A tryptophan in a loop between two strands marked the site on the target, a bacterial YdhG-like domain-containing protein, with methionine, aromatic residues and lysines nearby. The binder was a nanobody, numbered here sequentially rather than by an antibody scheme. Every structure and binding outcome below came from computation, not experiment.

Target sequence: MWQCPNCKREFKNTNQDHFCGEPPKTIDAYIAGQSEEVQLLLNQVRDTLRETLPNAEERISWSMPTYWHKQNIIHFAAFKKHIGLYPGDKAVAHFSERLTEYKTSKGAIQFPYNKPLPLELIAEIAKWSYDNGKHY

Starting nanobody: ELQLVESGGGLVQAGGSLTVSCAASGDTLRGKAVGWSRQAPGKERELVAEILYYGSTQYADTVKGRFTISRDNAKNTLYLQMNSLKPEDTAMYYCAALVRIPDDDRIFHWGQGTQVTVSG

This is the structural model for those sequences.
Amino acid sequence: MWQCPNCKREFKNTNQDHFCGEPPKTIDAYIAGQSEEVQLLLNQVRDTLRETLPNAEERISWSMPTYWHKQNIIHFAAFKKHIGLYPGDKAVAHFSERLTEYKTSKGAIQFPYNKPLPLELIAEIAKWSYDNGKHY
Amino acid sequence: ELQLVESGGGLVQAGGSLTVSCAASGDTLRGKAVGWSRQAPGKERELVAEILYYGSTQYADTVKGRFTISRDNAKNTLYLQMNSLKPEDTAMYYCAALVRIPDDDRIFHWGQGTQVTVSG
């Protein structure tokens, strides 16, 4: 048995992968738990999504900041070296020609901290996901 | 690599109950965000229930009070207990987990689904 030294949760394996710390219940709380540099970037993404999706609600789903309207529209989260955006696999496929400089996976896009955030592109992706309504 | 296999779907009468299961292999479900989504014919996939880390649960309003999500870490299995079933609960039910991959990123892994059909 291994106990995480930070959150005190117990796991079978040493250094087992988990979401550590107190679970944030709001996007405000999620962002407040990040470093100051990352908070600035997350607030840029959040402000962009809020402006782009005026009819969507903020929530935490899948342990990530989420914009929701009748269903989940888009998630975003901070990782060690990048912001992750989760518009869904159809959105990533649809925008693939404009995402060639970013690392992508099925349903996910990485925006590294060492490059400016493409906020206009992020807005276009979010609007497309909202209009085509295909996320979980 | 994580693999998710759903089972337990079937035909059930309105008002009945059914449990669907999601057996995981290749990685543990413990400590991950996990959930069930469903897709009815002609509709978009919708999140039905999820377990956040620390074990807190969230439900869609349409199933709240009728469905219960649970995880058995010893069996590495996610469950959805569905009670008071209605014809509008008819859908393909998918389990999913948010899984760490290289470069400290996370992606969704989905199962292939199990069909639940509620008659009546």

Initially, binder Ala33, Leu47, Leu52, Ala96 and Phe108 surrounded that tryptophan, Trp62, while CDR3 extended to target Phe79, Tyr86 and Gln110. Each variant carried mutations in the nanobody and was compared with the parent sequence, the best design up to that point.

Arg30→Phe + Tyr54→Asp + Asp104→Ile left the modelled interaction about the same. In CDR2, Asp54 exchanged packing against target Arg9 for a salt bridge with Lys25, while CDR3 lost a hydrogen bond to the target Lys80 backbone and a salt bridge with Lys103. Gains and losses may have cancelled.

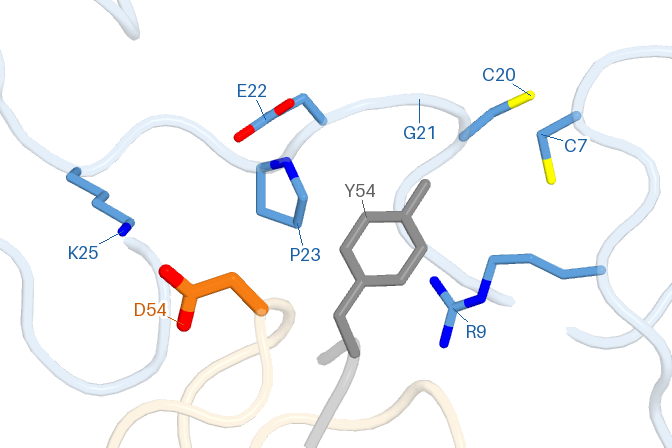
Tyr54→Asp near target Arg9, Pro23 and Lys25, with the old side chain gray, the new one orange and target residues blue. Here and below, any dashes link polar atoms that lie close in one sampled model; only those that persist from model to model count as bonds in the text.

Gly35→Leu + Arg100→Asn + Asp105→Thr was expected to hurt greatly. No reliable complex emerged, so the new contacts were unknown. Binder Gly35 had grazed target Trp62, and leucine may have crowded that ring, although no mutation was tested alone.

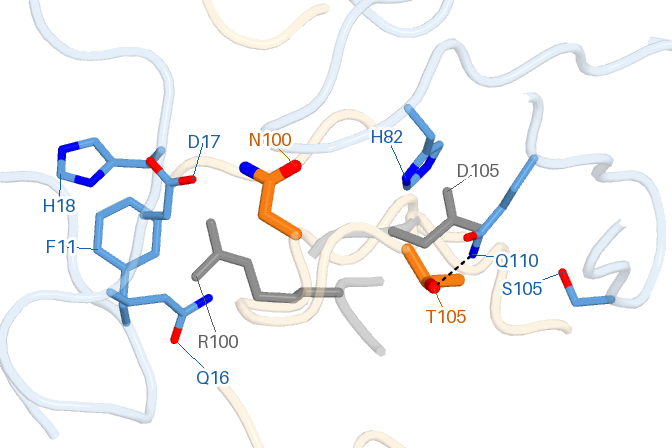
Asp105→Thr and Arg100→Asn with target Asp17, His82 and Gln110.

With Gly35→Asp + Ile107→Arg + Phe108→Leu, the modelled interaction became far weaker, and the nanobody could not be placed with confidence. Its Phe108 had rested against target Trp62, Met64, His75 and Tyr86. Removing that ring or putting a charge beside the tryptophan could each have been costly.

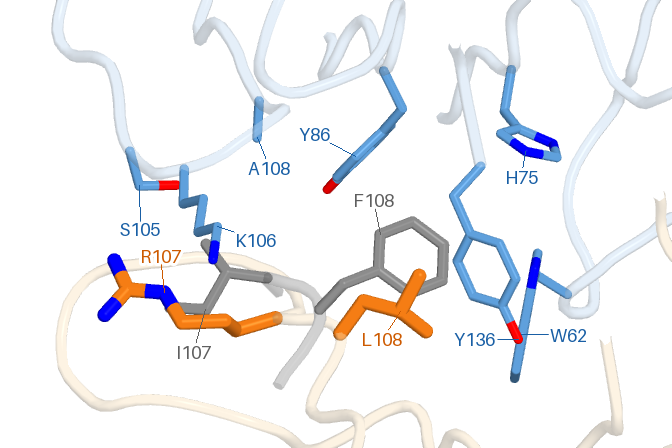
Phe108→Leu and Ile107→Arg with target Trp62, His75 and Tyr86.

Ala33→Trp + Asp105→Val + Arg106→Met greatly weakened the modelled interaction, leaving its geometry uncertain. Tryptophan may not have fitted where binder Ala33 met target Trp62, and valine could not reproduce the side-chain hydrogen bonds of binder Asp105.

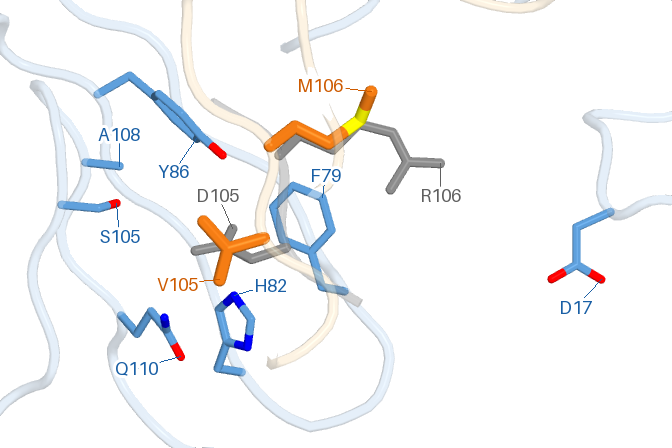
Arg106→Met and Asp105→Val with target Asp17, Phe79 and Tyr86.

Arg30→Gln + Val34→Met + Arg100→His was expected to make little difference. In CDR1, Gln30 hydrogen-bonded to the target Glu10 backbone instead of lying against Phe11, and Met34 remained at the margin of the interface. Binder His100 added a hydrogen bond to target Asp17, but binder Asp105 lost one to target His82.

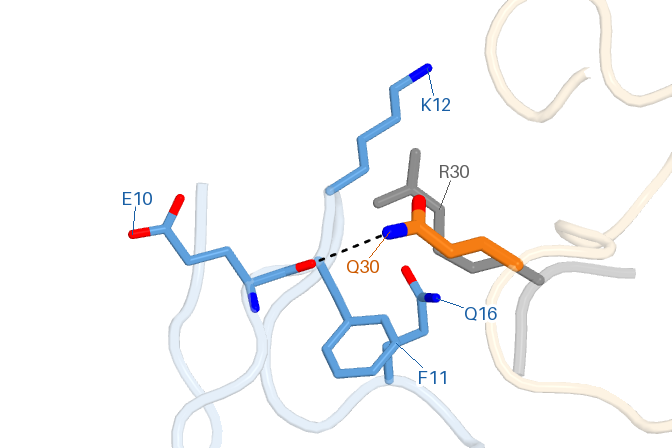
Arg30→Gln beside target Glu10 and Phe11.

A much weaker modelled interaction followed Gly31→Tyr + Glu50→Leu + Phe108→Met, with no dependable arrangement of the chains. Glu50 in CDR2 had hydrogen-bonded to target Ser61 and the Trp62 backbone, which a leucine side chain could not do. Losing the ring of binder Phe108 was another plausible cause.

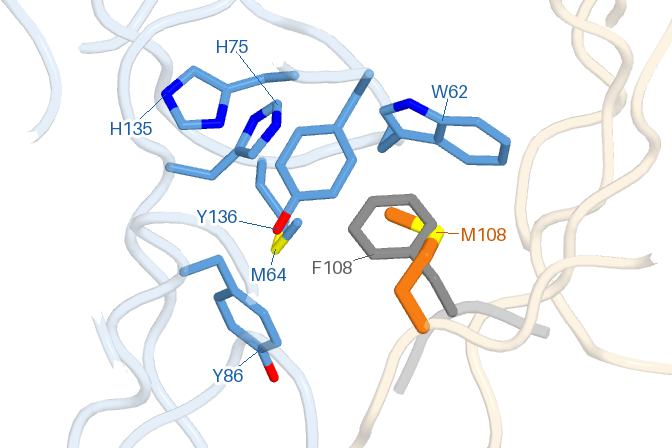
Phe108→Met among target Trp62, Met64, His75 and Tyr86.

Leu52→Val + Arg106→Glu scarcely altered the modelled interaction. Binder Val52 no longer reached target Trp62. Binder Glu106 gave up the salt bridge with target Asp17 but kept the Phe79 packing and a backbone hydrogen bond to Tyr86, suggesting that positive charge was dispensable here.

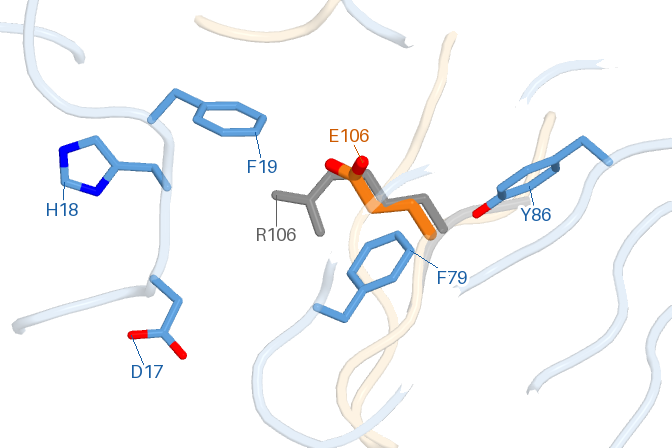
Arg106→Glu near target Asp17, Phe79 and Tyr86.

Gly31→Asn + Asp105→Asn was expected neither to help nor to hurt. Binder Asn31 hydrogen-bonded to the target Glu10 backbone. Binder Asn105 kept the hydrogen bond to target Tyr86 while dropping those to His82 and Gln110, so a neutral polar group appeared adequate.

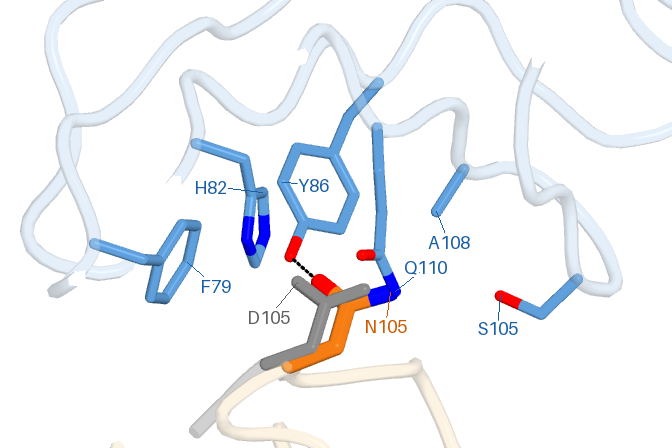
Asp105→Asn beside target His82, Tyr86 and Gln110.

Arg106→Phe + Ile107→Glu made the modelled interaction stronger, and this variant became the parent sequence. In CDR3, Phe106 surrendered the salt bridge with target Asp17 and settled against Met64, Phe79 and Tyr86, a largely nonpolar patch suited to an aromatic ring. Binder Glu107 made no consistent contact, and the backbone of binder Asp103 gained a hydrogen bond to target Gln110. The ring offered a plausible explanation, but the two mutations were not separated.

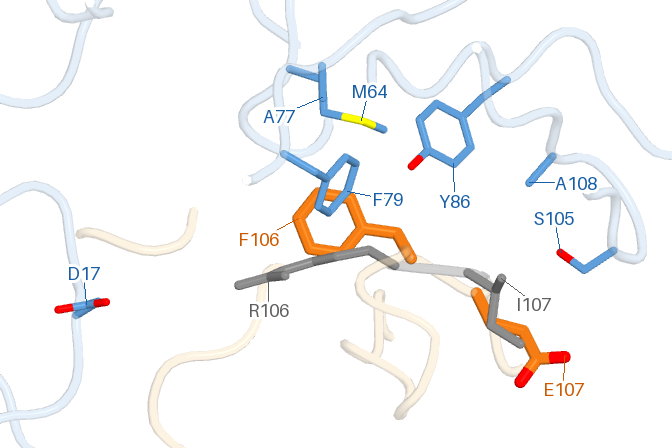
Arg106→Phe and Ile107→Glu with target Met64, Phe79 and Tyr86.

Leu98→Gln + Asp104→Met + Asp105→Phe was expected to hurt severely. Binder Phe105 lost the hydrogen bond to target Tyr86 and lay against Lys103, Thr104, Ser105 and Gln110. Meanwhile, binder Asp103 lost its links to target Lys103 and Gln110, as though the bulky ring had disrupted this polar network.

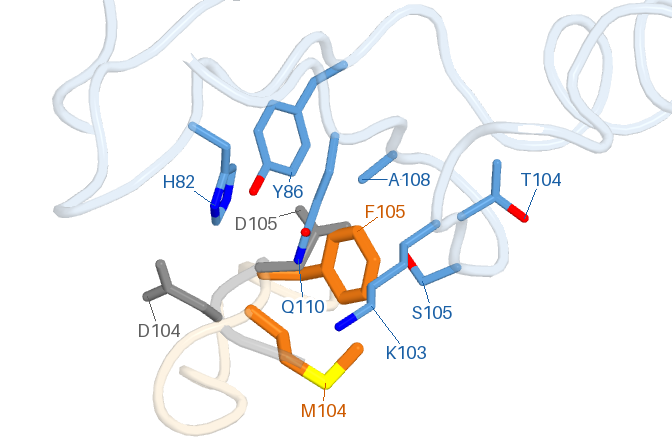
Asp105→Phe and Asp104→Met with target His82, Lys103 and Gln110.

Tyr53→Arg + Ser56→Arg + Asp105→Thr was expected to help, and all three mutations entered the parent sequence. Binder Arg53 preserved the contacts with target Ser63, while binder Arg56 newly reached target Lys25 despite their like charges. Binder Thr105 kept a hydrogen bond to target Tyr86 and packing against Gln110, and the backbone of binder Phe106 gained a hydrogen bond to the same tyrosine. Better seating of CDR3, the added CDR2 contact or both may have contributed.

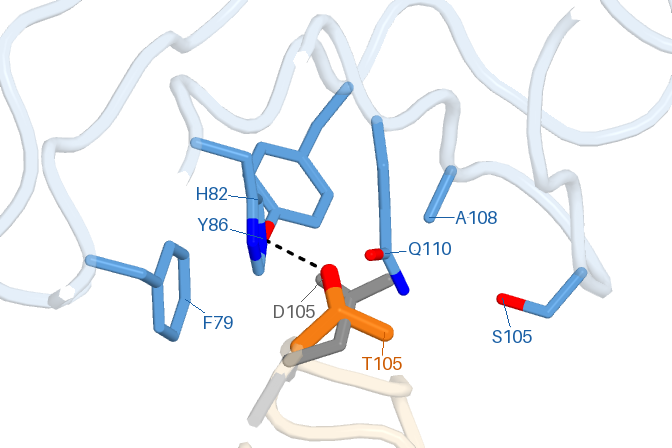
Asp105→Thr near target His82, Tyr86 and Gln110.

After Leu52→His + Phe106→Asn, the modelled interaction got weaker. Binder His52 left target Trp62 for Ile60, Ser61 and Ser63. Binder Asn106 still met target Phe79 but no longer packed against Met64 or Tyr86, consistent with a cost for uncovering nonpolar surface.

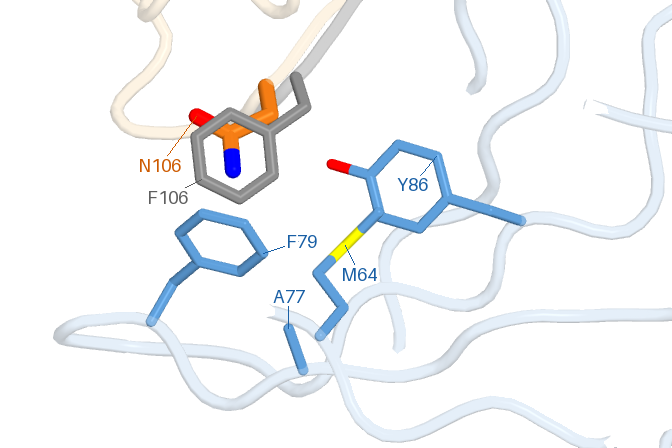
Phe106→Asn among target Met64, Phe79 and Tyr86.

Val34→Trp + Asp103→Ser + Glu107→Trp made the modelled interaction far weaker. Binder Ser103 retained the backbone hydrogen bond to target Gln110 but lost the salt bridge with Lys103. Contacts with target Glu10 and Ser63 also disappeared, and packing of binder Trp107 against target Lys106 apparently did not compensate.

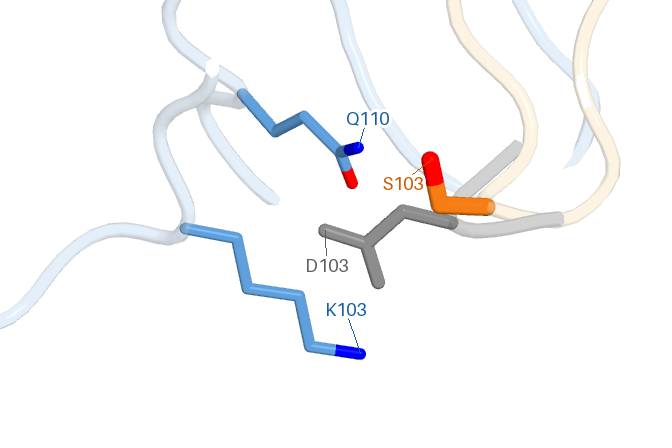
Asp103→Ser beside target Lys103 and Gln110.

For Arg30→Lys + Gly35→Ala, the modelled interaction held roughly steady. Binder Lys30 lost the arginine's salt bridge with target Glu10, while binder Ala35 fitted against target Trp62. There seemed to be room for a methyl group beside the ring.

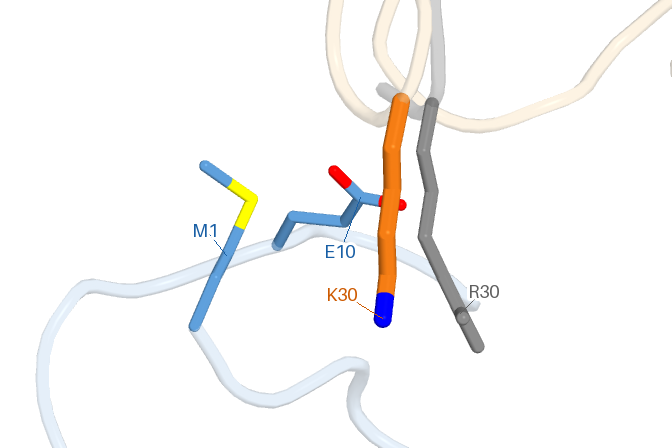
Arg30→Lys near target Met1 and Glu10.

Gly35→Tyr + Arg100→Ile + Glu107→Trp was expected to hurt badly and yielded no trustworthy complex. Crowding of target Trp62 by binder position 35 was again plausible, although the variant also replaced binder Arg100, which had leaned on target Phe79.

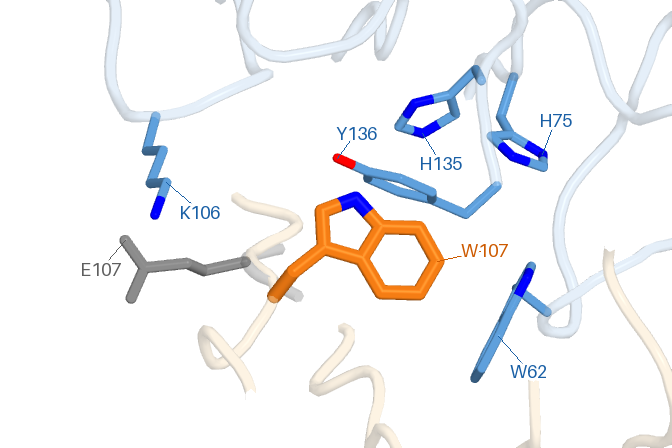
Glu107→Trp, overlaid on the parent's pose, with target Trp62, Lys106 and Tyr136.

With Ala33→Thr + Phe108→Asn, the modelled interaction weakened sharply. Binder Thr33 added a hydrogen bond to target Ser63, and binder Asn108 formed one to target Trp62. These apparently could not replace the packing of phenylalanine against target Trp62 and Tyr136.

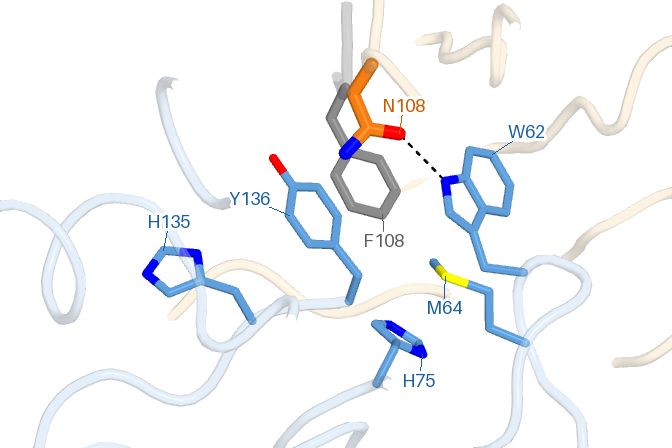
Phe108→Asn near target Trp62, His75 and Tyr136.

Glu50→Asp + Arg56→Gln was expected to hurt a great deal. The shorter binder Asp50 still hydrogen-bonded to the target Trp62 backbone but lost Ser61, and binder Gln56 only brushed target Lys25. CDR3 also lost some packing against target Met64 and Phe79. Reach may have mattered at position 50, since its charge was unchanged.

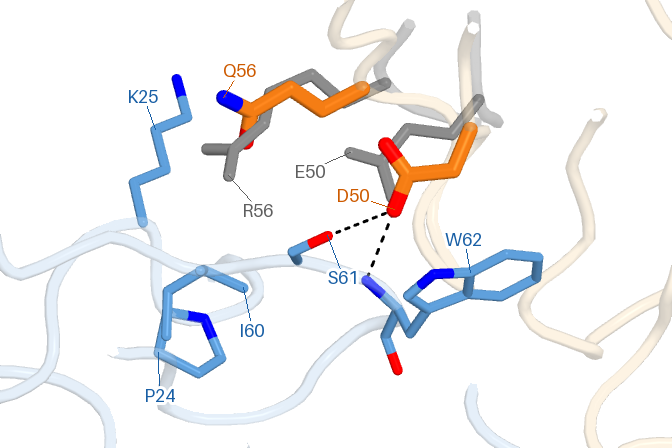
Glu50→Asp and Arg56→Gln with target Lys25, Ser61 and Trp62.

The best design overall carried Tyr53→Arg + Ser56→Arg + Asp105→Thr + Arg106→Phe + Ile107→Glu. Its modelled interaction was far stronger than that of the starting nanobody, and its interface was predicted with confidence.

Final nanobody: ELQLVESGGGLVQAGGSLTVSCAASGDTLRGKAVGWSRQAPGKERELVAEILRYGRTQYADTVKGRFTISRDNAKNTLYLQMNSLKPEDTAMYYCAALVRIPDDTFEFHWGQGTQVTVSG

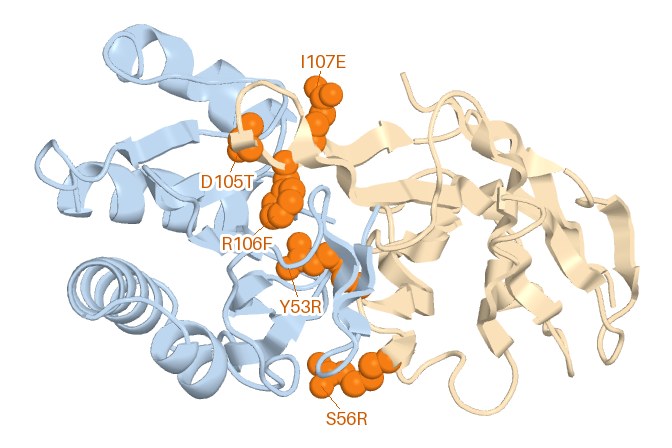
The final complex, with the target pale blue, the binder pale orange and side chains that differ from the start as orange spheres.

The predictions favored a nonpolar enclosure for target Trp62, built from binder Ala33, Leu47, Leu52, Ala96, Leu98 and an aromatic Phe108, with glycine or alanine at position 35. They also favored a second ring, binder Phe106, against target Met64, Phe79 and Tyr86. The preferred polar contacts joined binder Glu50 to target Ser61, binder Asp103 to target Lys103, and a small hydrogen-bonding residue at binder position 105 to target Tyr86. Binder Arg53 and Arg56 accompanied a predicted gain, whereas position 30 tolerated varied side chains.

Because mutations always came in groups, these preferences remained inferences. On that basis, the changes to avoid in the binder were bulk at positions 33, 35 or 105, shortening Glu50, neutralizing Asp103, and removing the ring at position 106 or 108.